The target is the heterocyst frequency control protein PatD, from Cyanobacteriota.

Target sequence: MLTENQVQTVELFQKMIADLDFTDRIELHQKIRSLQKFFQDEIQSIQSDEYQVHSVLVEINKQMRLLSMDGMFLQTARQANTIETRVKQIRDRIKLLAQYCLVILGTEPD

Starting minibinder sequence: MKSIAEELHELFEYFLKRKGLSESALEIASIFSADSLEDRLYKLYEFVIDVAYDGKYDPSDEYILDKVEKLFYRFVKENQ

The two are predicted to dock like this:
């Protein structure tokens, strides 16, 4: 079970995810790096005896590593189809991360 | 000095051996069928992540993840 401070930390993470803007690739990459640092500093250390919460935190860790790598590949992409592919991958991971936050906070995704 | 491709191959073999997956033809074929070195680096990273997180997370896998990330930074530096 999450403490009140841990819930607030996850809610801030959720807000950072929701505030991502896909209109500027440089800003997107910078915000992904900020999100990764916040995750490492504040979320990664969260521990829970609840099986579901622990399992979801592990999945969030996995998606954050993949998201960071997608952001780096987006910076090196030159072709339009490659850029489109990387943006789509980032969008899909952002959706998964948002869903995982809802599960941790006790709200079922639709 | 070893090339990025040689280090990628060595890291992949090290990881397979460490996880008891030596001689897994399917994983080898998938990674080395990629058209570019960049794609092979990404596929190796994705493969290591999938194996590391498919059950018990093993903190010692951080070593290989760090090494693959450093190869990618080197690739970007050498190709920018």
């Amino acid at each position: 079970m999450l403490t009140e401070n841990q819930v607030q930390t996850v809610e801030l993470f959720q807000k950072m995810i929701a505030d991502l803007d896909f209109t500027d690739r440089i800003e997107l990459h910078q915000k992904i790096r900020s999100l990764q640092k916040f995750f490492q500093d504040e979320i990664q250390s969260i521990q829970s005896d609840e099986y579901q919460v622990h399992s979801v935190l592990v999945e969030i860790n996995k998606q954050m590593r993949l998201l960071s790598m997608d952001g780096m590949f987006l910076q090196t992409a030159r072709q339009a189809n490659t850029i489109e592919t990387r943006v789509k991958q980032i969008r899909d991971r952002i959706k998964l991360l948002a869903q995982y936050c809802l599960v941790i906070l006790g709200t079922e995704p639709d | 000095m070893k090339s990025i491709a040689e280090e990628l191959h060595e890291l992949f073999e090290y990881f397979l051996k460490r996880k008891g997956l030596s001689e897994s033809a399917l994983e080898i074929a998938s990674i080395f069928s990629a058209d570019s070195l960049e794609d092979r680096l990404y596929k190796l990273y994705e493969f290591v992540i999938d194996v590391a997180y498919d059950g018990k997370y093993d903190p010692s896998d951080e070593y290989i993840l760090d090494k693959v990330e450093k190869l990618f930074y080197r690739f970007v530096k050498e190709n920018q």

All structures and binding outcomes here are computed predictions, and none has been measured.

## Step 1: positions 42 and 46

For the p.Tyr42Ile/p.Glu46Met variant, predicted affinity holds steady. Both positions lie in the binder's third helix. Tyr42 packs against the target's Met69 and Phe73 and hydrogen-bonds to its Asp70 and Arg93, whereas isoleucine keeps only the Phe73 contact. Methionine at 46 settles against the target's Leu66, which glutamate only grazes. New nonpolar packing may offset the lost bonds, and the starting design stays.

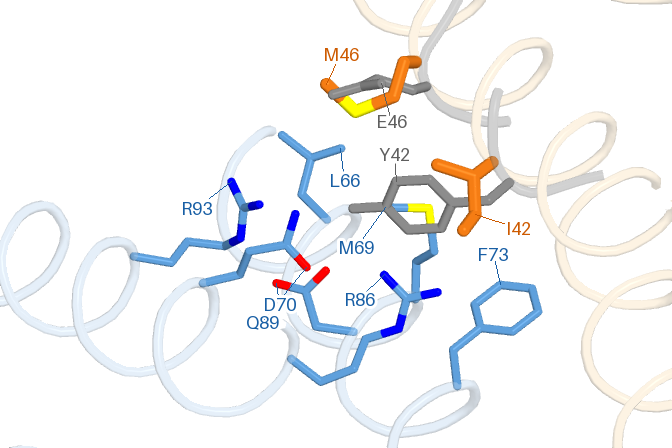
Close-up of p.Tyr42Ile/p.Glu46Met, with old side chains in gray, new ones in orange and target residues, including Leu66, Met69, Asp70, Phe73 and Arg93, in blue. Throughout, dashed lines are the polar contacts of just the one model drawn; the text counts only contacts that most of the models share.

## Step 2: position 45

The next substitution is p.Tyr45Leu, and the resulting binder is predicted to be about as tight as the best design so far. In the third helix, Tyr45 lies against the target's Arg65 and Met69, while the smaller leucine reaches only Met69. Nonpolar contact with that methionine may be all this position needs to supply. Leucine is not carried forward.

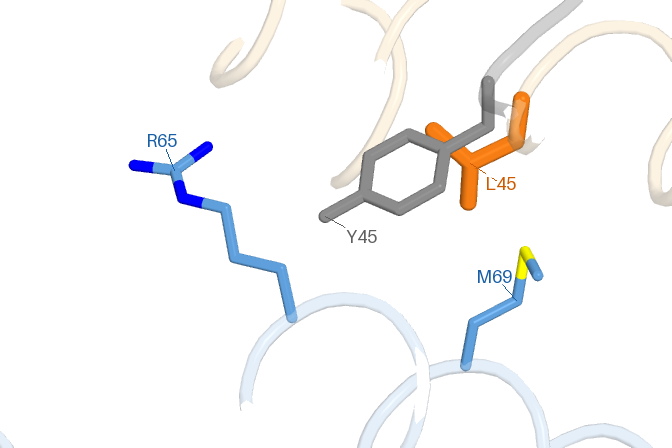
Close-up of p.Tyr45Leu with the target's Arg65 and Met69.

## Step 3: positions 38 and 45

With p.Glu38Leu/p.Tyr45Leu, the binder likely ranks alongside the best design so far. Leu45 behaves as before. Earlier in the same helix, Leu38 preserves glutamate's packing against the target's Phe73 but cannot hydrogen-bond to its Thr76. Since Leu45 alone is also neutral, that bond appears dispensable. Neither substitution is kept.

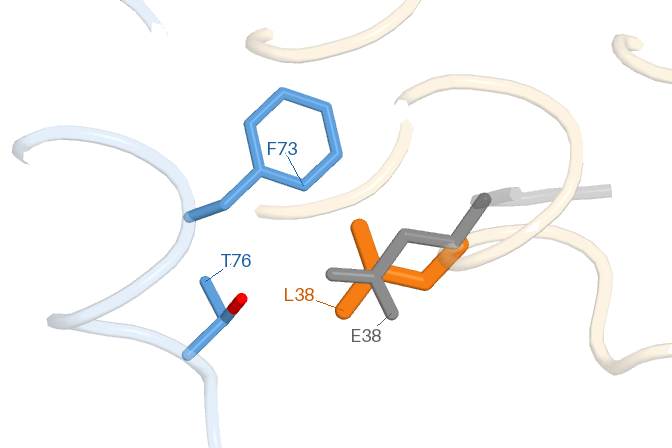
Close-up of p.Glu38Leu with the target's Phe73 and Thr76.

## Step 4: position 57

Scored p.Tyr57Glu. Predicted verdict: neutral. Tyr57 sits in the loop between the binder's third and fourth helices and only brushes the target's Arg65. Glutamate could in principle pair with that arginine, but it forms no lasting contact with the target. Little seems lost or gained, and tyrosine stays.

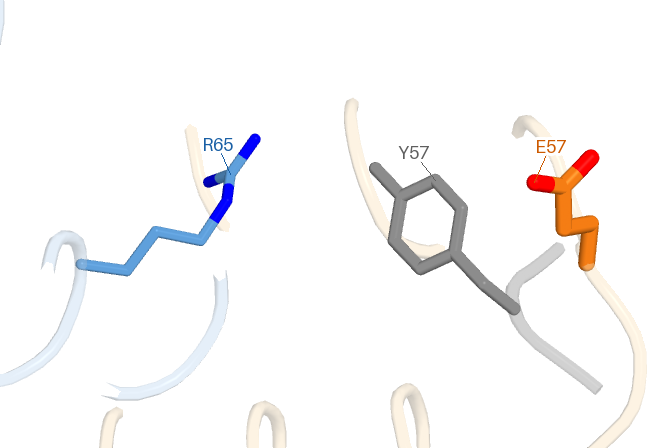
Close-up of p.Tyr57Glu with the target's Arg65.

## Step 5: position 49

For the p.Ile49Glu variant, predicted affinity declines steeply. From the third helix, Ile49 nestles against the target's Lys62, Arg65 and Leu66. The variant cannot be placed reliably on the target, so its contacts are unknown. Lysine and arginine are charged at their tips but have hydrocarbon stems, and these, together with Leu66, probably make a poor site for burying a carboxylate. Glutamate is discarded.

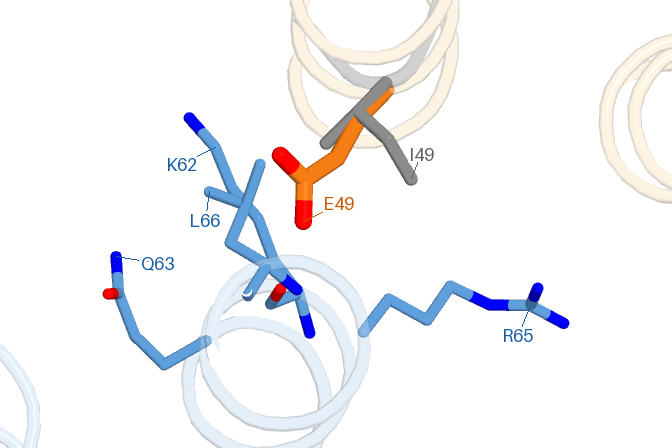
Close-up of p.Ile49Glu, with the variant laid onto the earlier design's pose beside the target's Lys62, Arg65 and Leu66.

## Step 6: positions 49 and 66

Here p.Ile49Val/p.Asp66Asn is evaluated, and the result is a tighter predicted binder than the best design so far. Valine, one carbon smaller than isoleucine, still meets the target's Lys62 and Leu66 but no longer its Arg65. In the fourth helix, Asn66 lightly touches that arginine, where aspartate has no stable contact. A better fit at 49 or the removal of a negative charge could be responsible, but the contacts do not settle it. Both substitutions are carried forward.

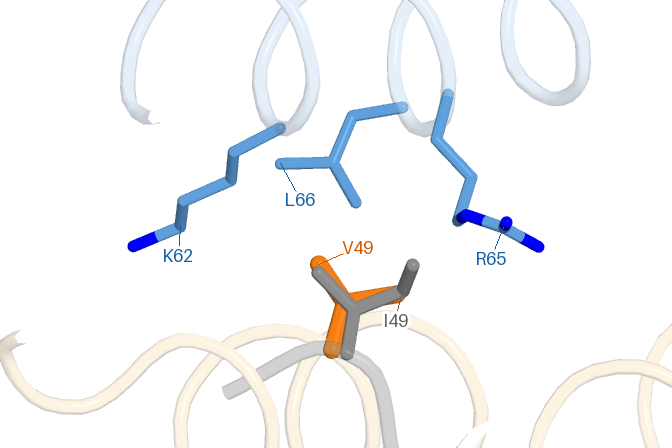
Close-up of p.Ile49Val with the target's Lys62, Arg65 and Leu66.

## Step 7: position 46

With p.Glu46Gln, the binder likely ranks level with the best design so far. In that design, Glu46 forms a salt bridge with the target's Arg93. Glutamine, similar in size but uncharged, only skims Arg93 and Leu66, and the hydrogen bond from the binder's Glu38 to the target's Thr76 also disappears. Neither polar link seems to contribute much, perhaps because water competes for such groups. Glu46 is retained.

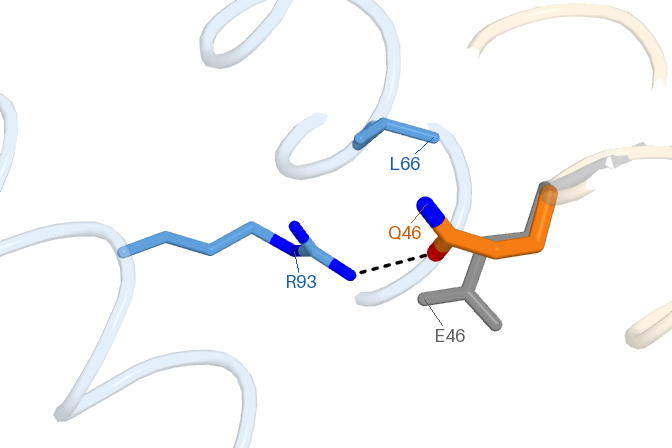
Close-up of p.Glu46Gln with the target's Leu66 and Arg93.

## Step 8: positions 53 and 57

Scored p.Tyr53Glu/p.Tyr57Leu. Predicted verdict: neutral. Tyr53, in the third helix, hydrogen-bonds to the target's Asn61 and rests against Asn61, Lys62 and Arg65. Glutamate gives all of this up, while Leu57 gains packing against Arg65.

The binder also shifts on the target. Its Tyr42 picks up Met69, its Val49 picks up Arg65, and its Asp50 trades a salt bridge with Lys62 for a backbone hydrogen bond, while Glu38 loses its bond to Thr76. The rearrangement may compensate for the missing ring. The pair is not kept.

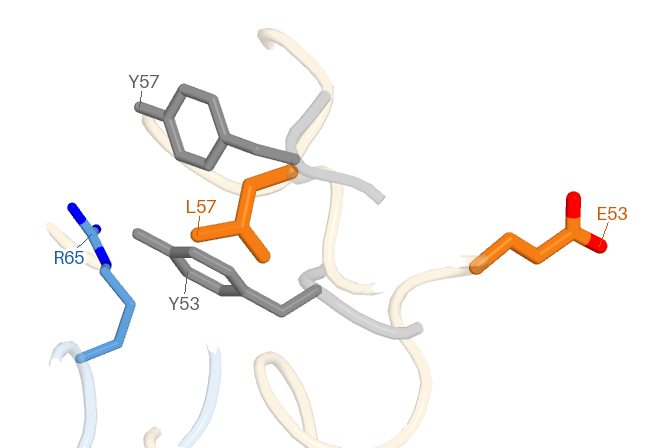
Close-up of p.Tyr53Glu/p.Tyr57Leu with the target's Arg65, the old binder laid onto the new pose.

## Step 9: positions 53 and 76

For the p.Tyr53Trp/p.Val76Lys variant, predicted affinity declines. Tryptophan still covers the target's Asn61, Lys62 and Arg65 but loses the hydrogen bond to Asn61. In the fourth helix, Lys76 touches the target's Thr76, as valine does. Step 8 loses the same bond with no net penalty, so the bulkier ring or the new positive charge may matter too. Their effects cannot be separated, and both are dropped.

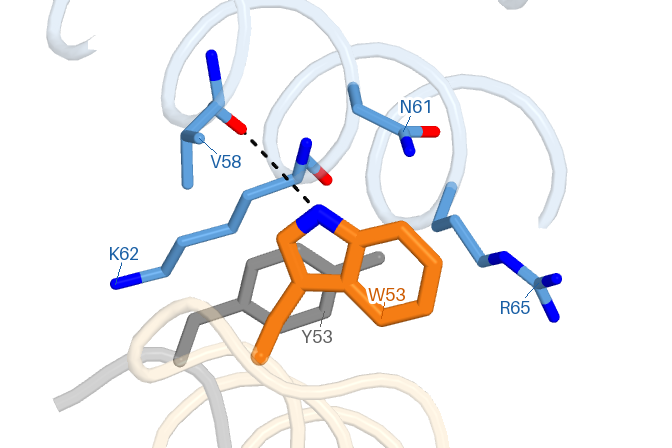
Close-up of p.Tyr53Trp with the target's Val58, Asn61, Lys62 and Arg65.

## Step 10: positions 65 and 69

The pair under evaluation is p.Leu65Gln/p.Glu69Tyr, and it gives a far looser predicted binder than the best design so far. Both original residues reach from the fourth helix to the target's Arg65, Leu65 by packing and Glu69 through a salt bridge. The variant has no trustworthy binding pose. Removing a nonpolar support and a countercharge together plausibly leaves the arginine poorly accommodated, though either change could dominate. Leu65 and Glu69 stay.

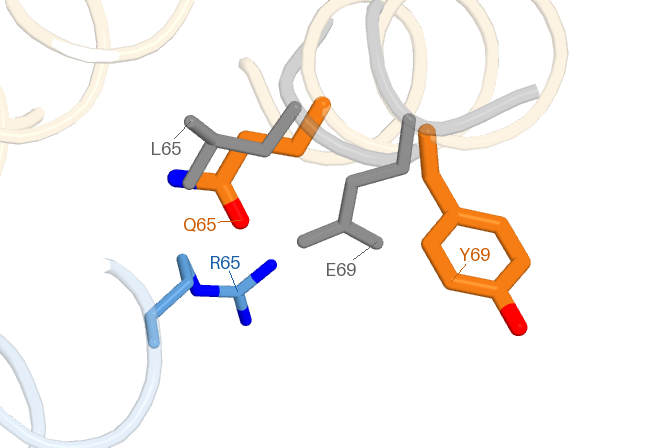
Close-up of p.Leu65Gln/p.Glu69Tyr, with the variant laid onto the earlier design's pose beside the target's Arg65.

## Step 11: position 49

With p.Val49Glu, the binder likely ranks far below the best design so far. Valine's packing against the target's Lys62 and Leu66 gives way to a complex that cannot be modelled with confidence. Glutamate has now produced this result in place of both isoleucine and valine, strengthening the inference that the site needs a nonpolar side chain. Val49 remains.

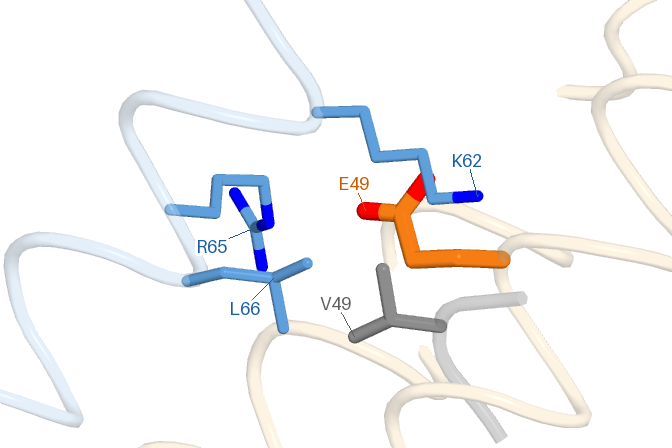
Close-up of p.Val49Glu with the target's Lys62, Arg65 and Leu66.

## Step 12: position 56

Scored p.Lys56Gly. Predicted verdict: gain. Neither residue at this loop position makes steady contact with the target, although the binder's Val49 regains its packing against the target's Arg65. The effect is probably indirect. Glycine permits backbone angles that may ease the turn between helices, and it removes a positive charge from a binder facing several basic residues. Gly56 joins the best design so far.

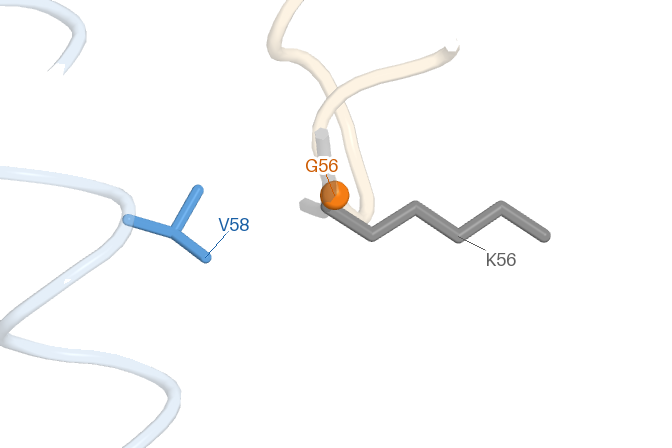
Close-up of p.Lys56Gly with the target's Val58.

## Step 13: positions 42 and 53

For the p.Tyr42His/p.Tyr53Lys variant, predicted affinity falls sharply. By now Tyr42 hydrogen-bonds to the target's Asp70, Gln89 and Arg93 and packs against Asp70, Phe73, Arg86 and Gln89. Tyr53 lies along its Val58, Asn61 and Lys62, bonding to Asn61 and Arg65. With both replaced, no dependable pose emerges. Histidine offers less nonpolar surface, and lysine may be repelled by the target's Lys62 and Arg65, but neither can be singled out. Both are set aside.

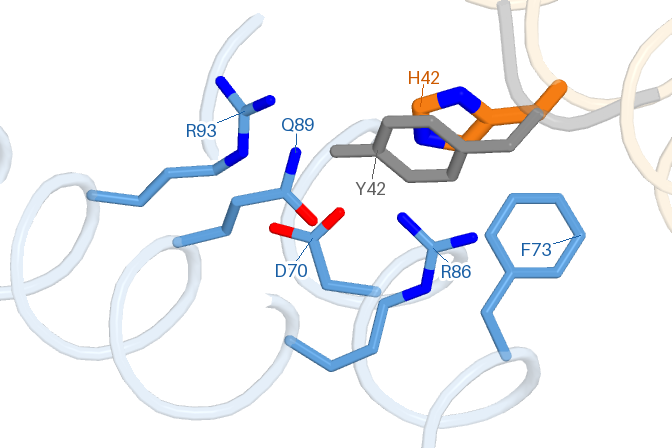
Close-up of p.Tyr42His with the target's Asp70, Phe73, Arg86, Gln89 and Arg93.

## Step 14: positions 42 and 57

Next comes p.Tyr42Leu/p.Tyr57Leu, and the resulting binder is predicted to be tighter than the best design so far. Leu42 gives up all of tyrosine's hydrogen bonds and packs against the target's Met69, Phe73 and Arg86. Leu57 loses tyrosine's faint contacts with the target's Val58 and Arg65, and the binder's Val49 slips away from Lys62.

As in step 1, the hydrogen bonds at 42 appear expendable, and leucine may suit the nonpolar patch formed by Met69 and Phe73. No variant tests either leucine alone, so the credit belongs to the pair, and both are carried forward.

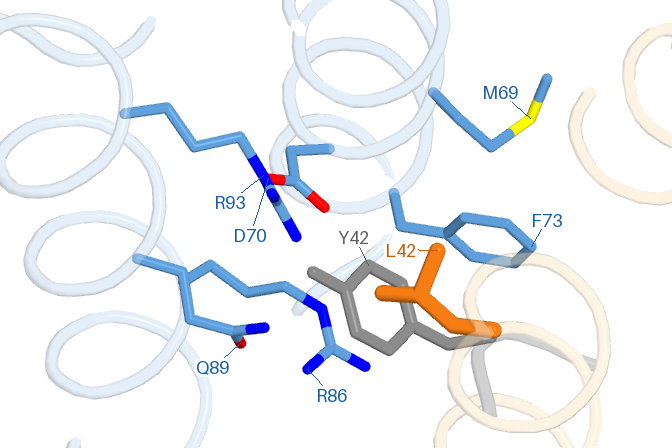
Close-up of p.Tyr42Leu with target residues including Met69, Asp70, Phe73 and Arg86.

## Step 15: position 72

With p.Phe72Trp, the binder likely ranks below the best design so far. Phe72, in the fourth helix, packs against the target's Met69 and Phe73. Tryptophan keeps both and also reaches the target's Met72, but the binder's Val76 loses contact with Phe73. The larger ring may crowd the site and displace its neighbor, so an added contact need not mean a better fit. Tryptophan is not kept.

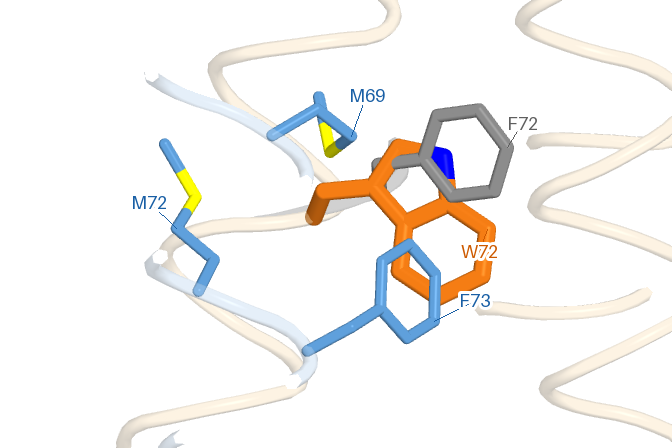
Close-up of p.Phe72Trp with the target's Met69, Met72 and Phe73.

## Step 16: position 72

Scored p.Phe72Leu. Predicted verdict: gain. Leucine touches the same target residues as phenylalanine, Met69 and Phe73, so the contacts alone do not explain the change. Taken with the tryptophan result, it suggests that space is limited and that a smaller, more flexible nonpolar side chain fits more comfortably. Leu72 is carried forward.

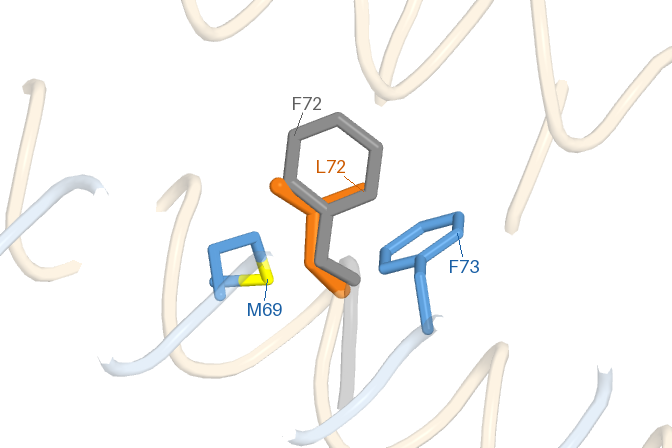
Close-up of p.Phe72Leu with the target's Met69 and Phe73.

## Step 17: position 43

For the p.Lys43Glu variant, predicted affinity drops steeply. Lys43, in the third helix, makes only a glancing contact with the target's Gln89, yet the variant has no reliable pose. So light a contact does not account for the loss. Reversing the charge near the binder's own Asp39 and Glu46 might unsettle the helix, but that is conjecture. Lysine stays.

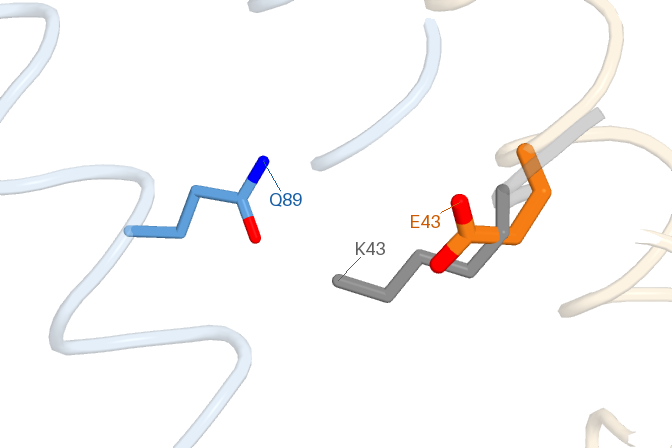
Close-up of p.Lys43Glu, with the variant laid onto the earlier design's pose beside the target's Gln89.

## The resulting design

The best design overall is the one from step 16, carrying p.Tyr42Leu/p.Ile49Val/p.Lys56Gly/p.Tyr57Leu/p.Asp66Asn/p.Phe72Leu. It is predicted to bind far better than the starting design, and its interface is modelled with confidence.

Final sequence: MKSIAEELHELFEYFLKRKGLSESALEIASIFSADSLEDRLLKLYEFVVDVAYDGGLDPSDEYILNKVEKLLYRFVKENQ

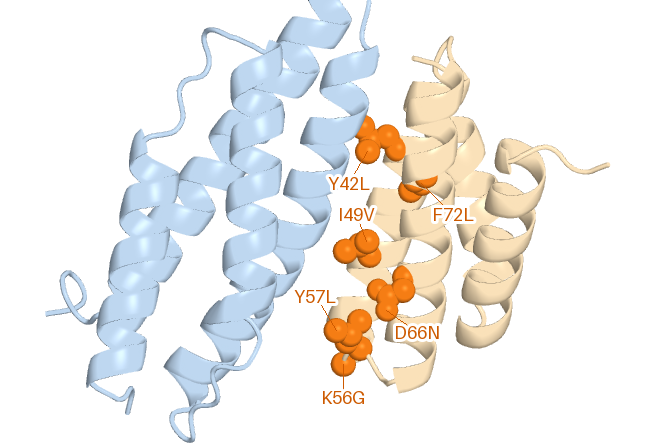
The whole final complex, with the target in pale blue, the binder in pale orange and the side chains that differ from the start as orange spheres.

## What PatD wants from a binder

The predictions favor modestly sized nonpolar side chains against the target's Leu66, Met69 and Phe73. On the binder, that means leucine at 72 and, each supported as part of a pair, leucine at 42 and valine at 49. Position 45 accepts tyrosine or leucine. The binder's Tyr73, Phe75 and Val76 extend the packing across the target's Met72 and Phe73.

Around this patch, the favored design meets basic residues with acidic ones: its Asp39 pairs with the target's Arg86, Glu46 with Arg93, Asp50 with Lys62, and both Glu62 and Glu69 with Arg65. Not every pairing is essential, since Glu46 can become glutamine at little predicted cost. The binder's Leu65 and Glu69 are best preserved together, and Tyr53 is the safest choice opposite the target's Asn61. Glycine is favored at loop position 56 even without touching the target.

The predictions argue against glutamate at binder positions 43 and 49 and tryptophan at 72. They also disfavor His42 with Lys53, Trp53 with Lys76, and Gln65 with Tyr69. Overall, they appear to reward a comfortable nonpolar fit more than extra bulk or extra hydrogen bonds.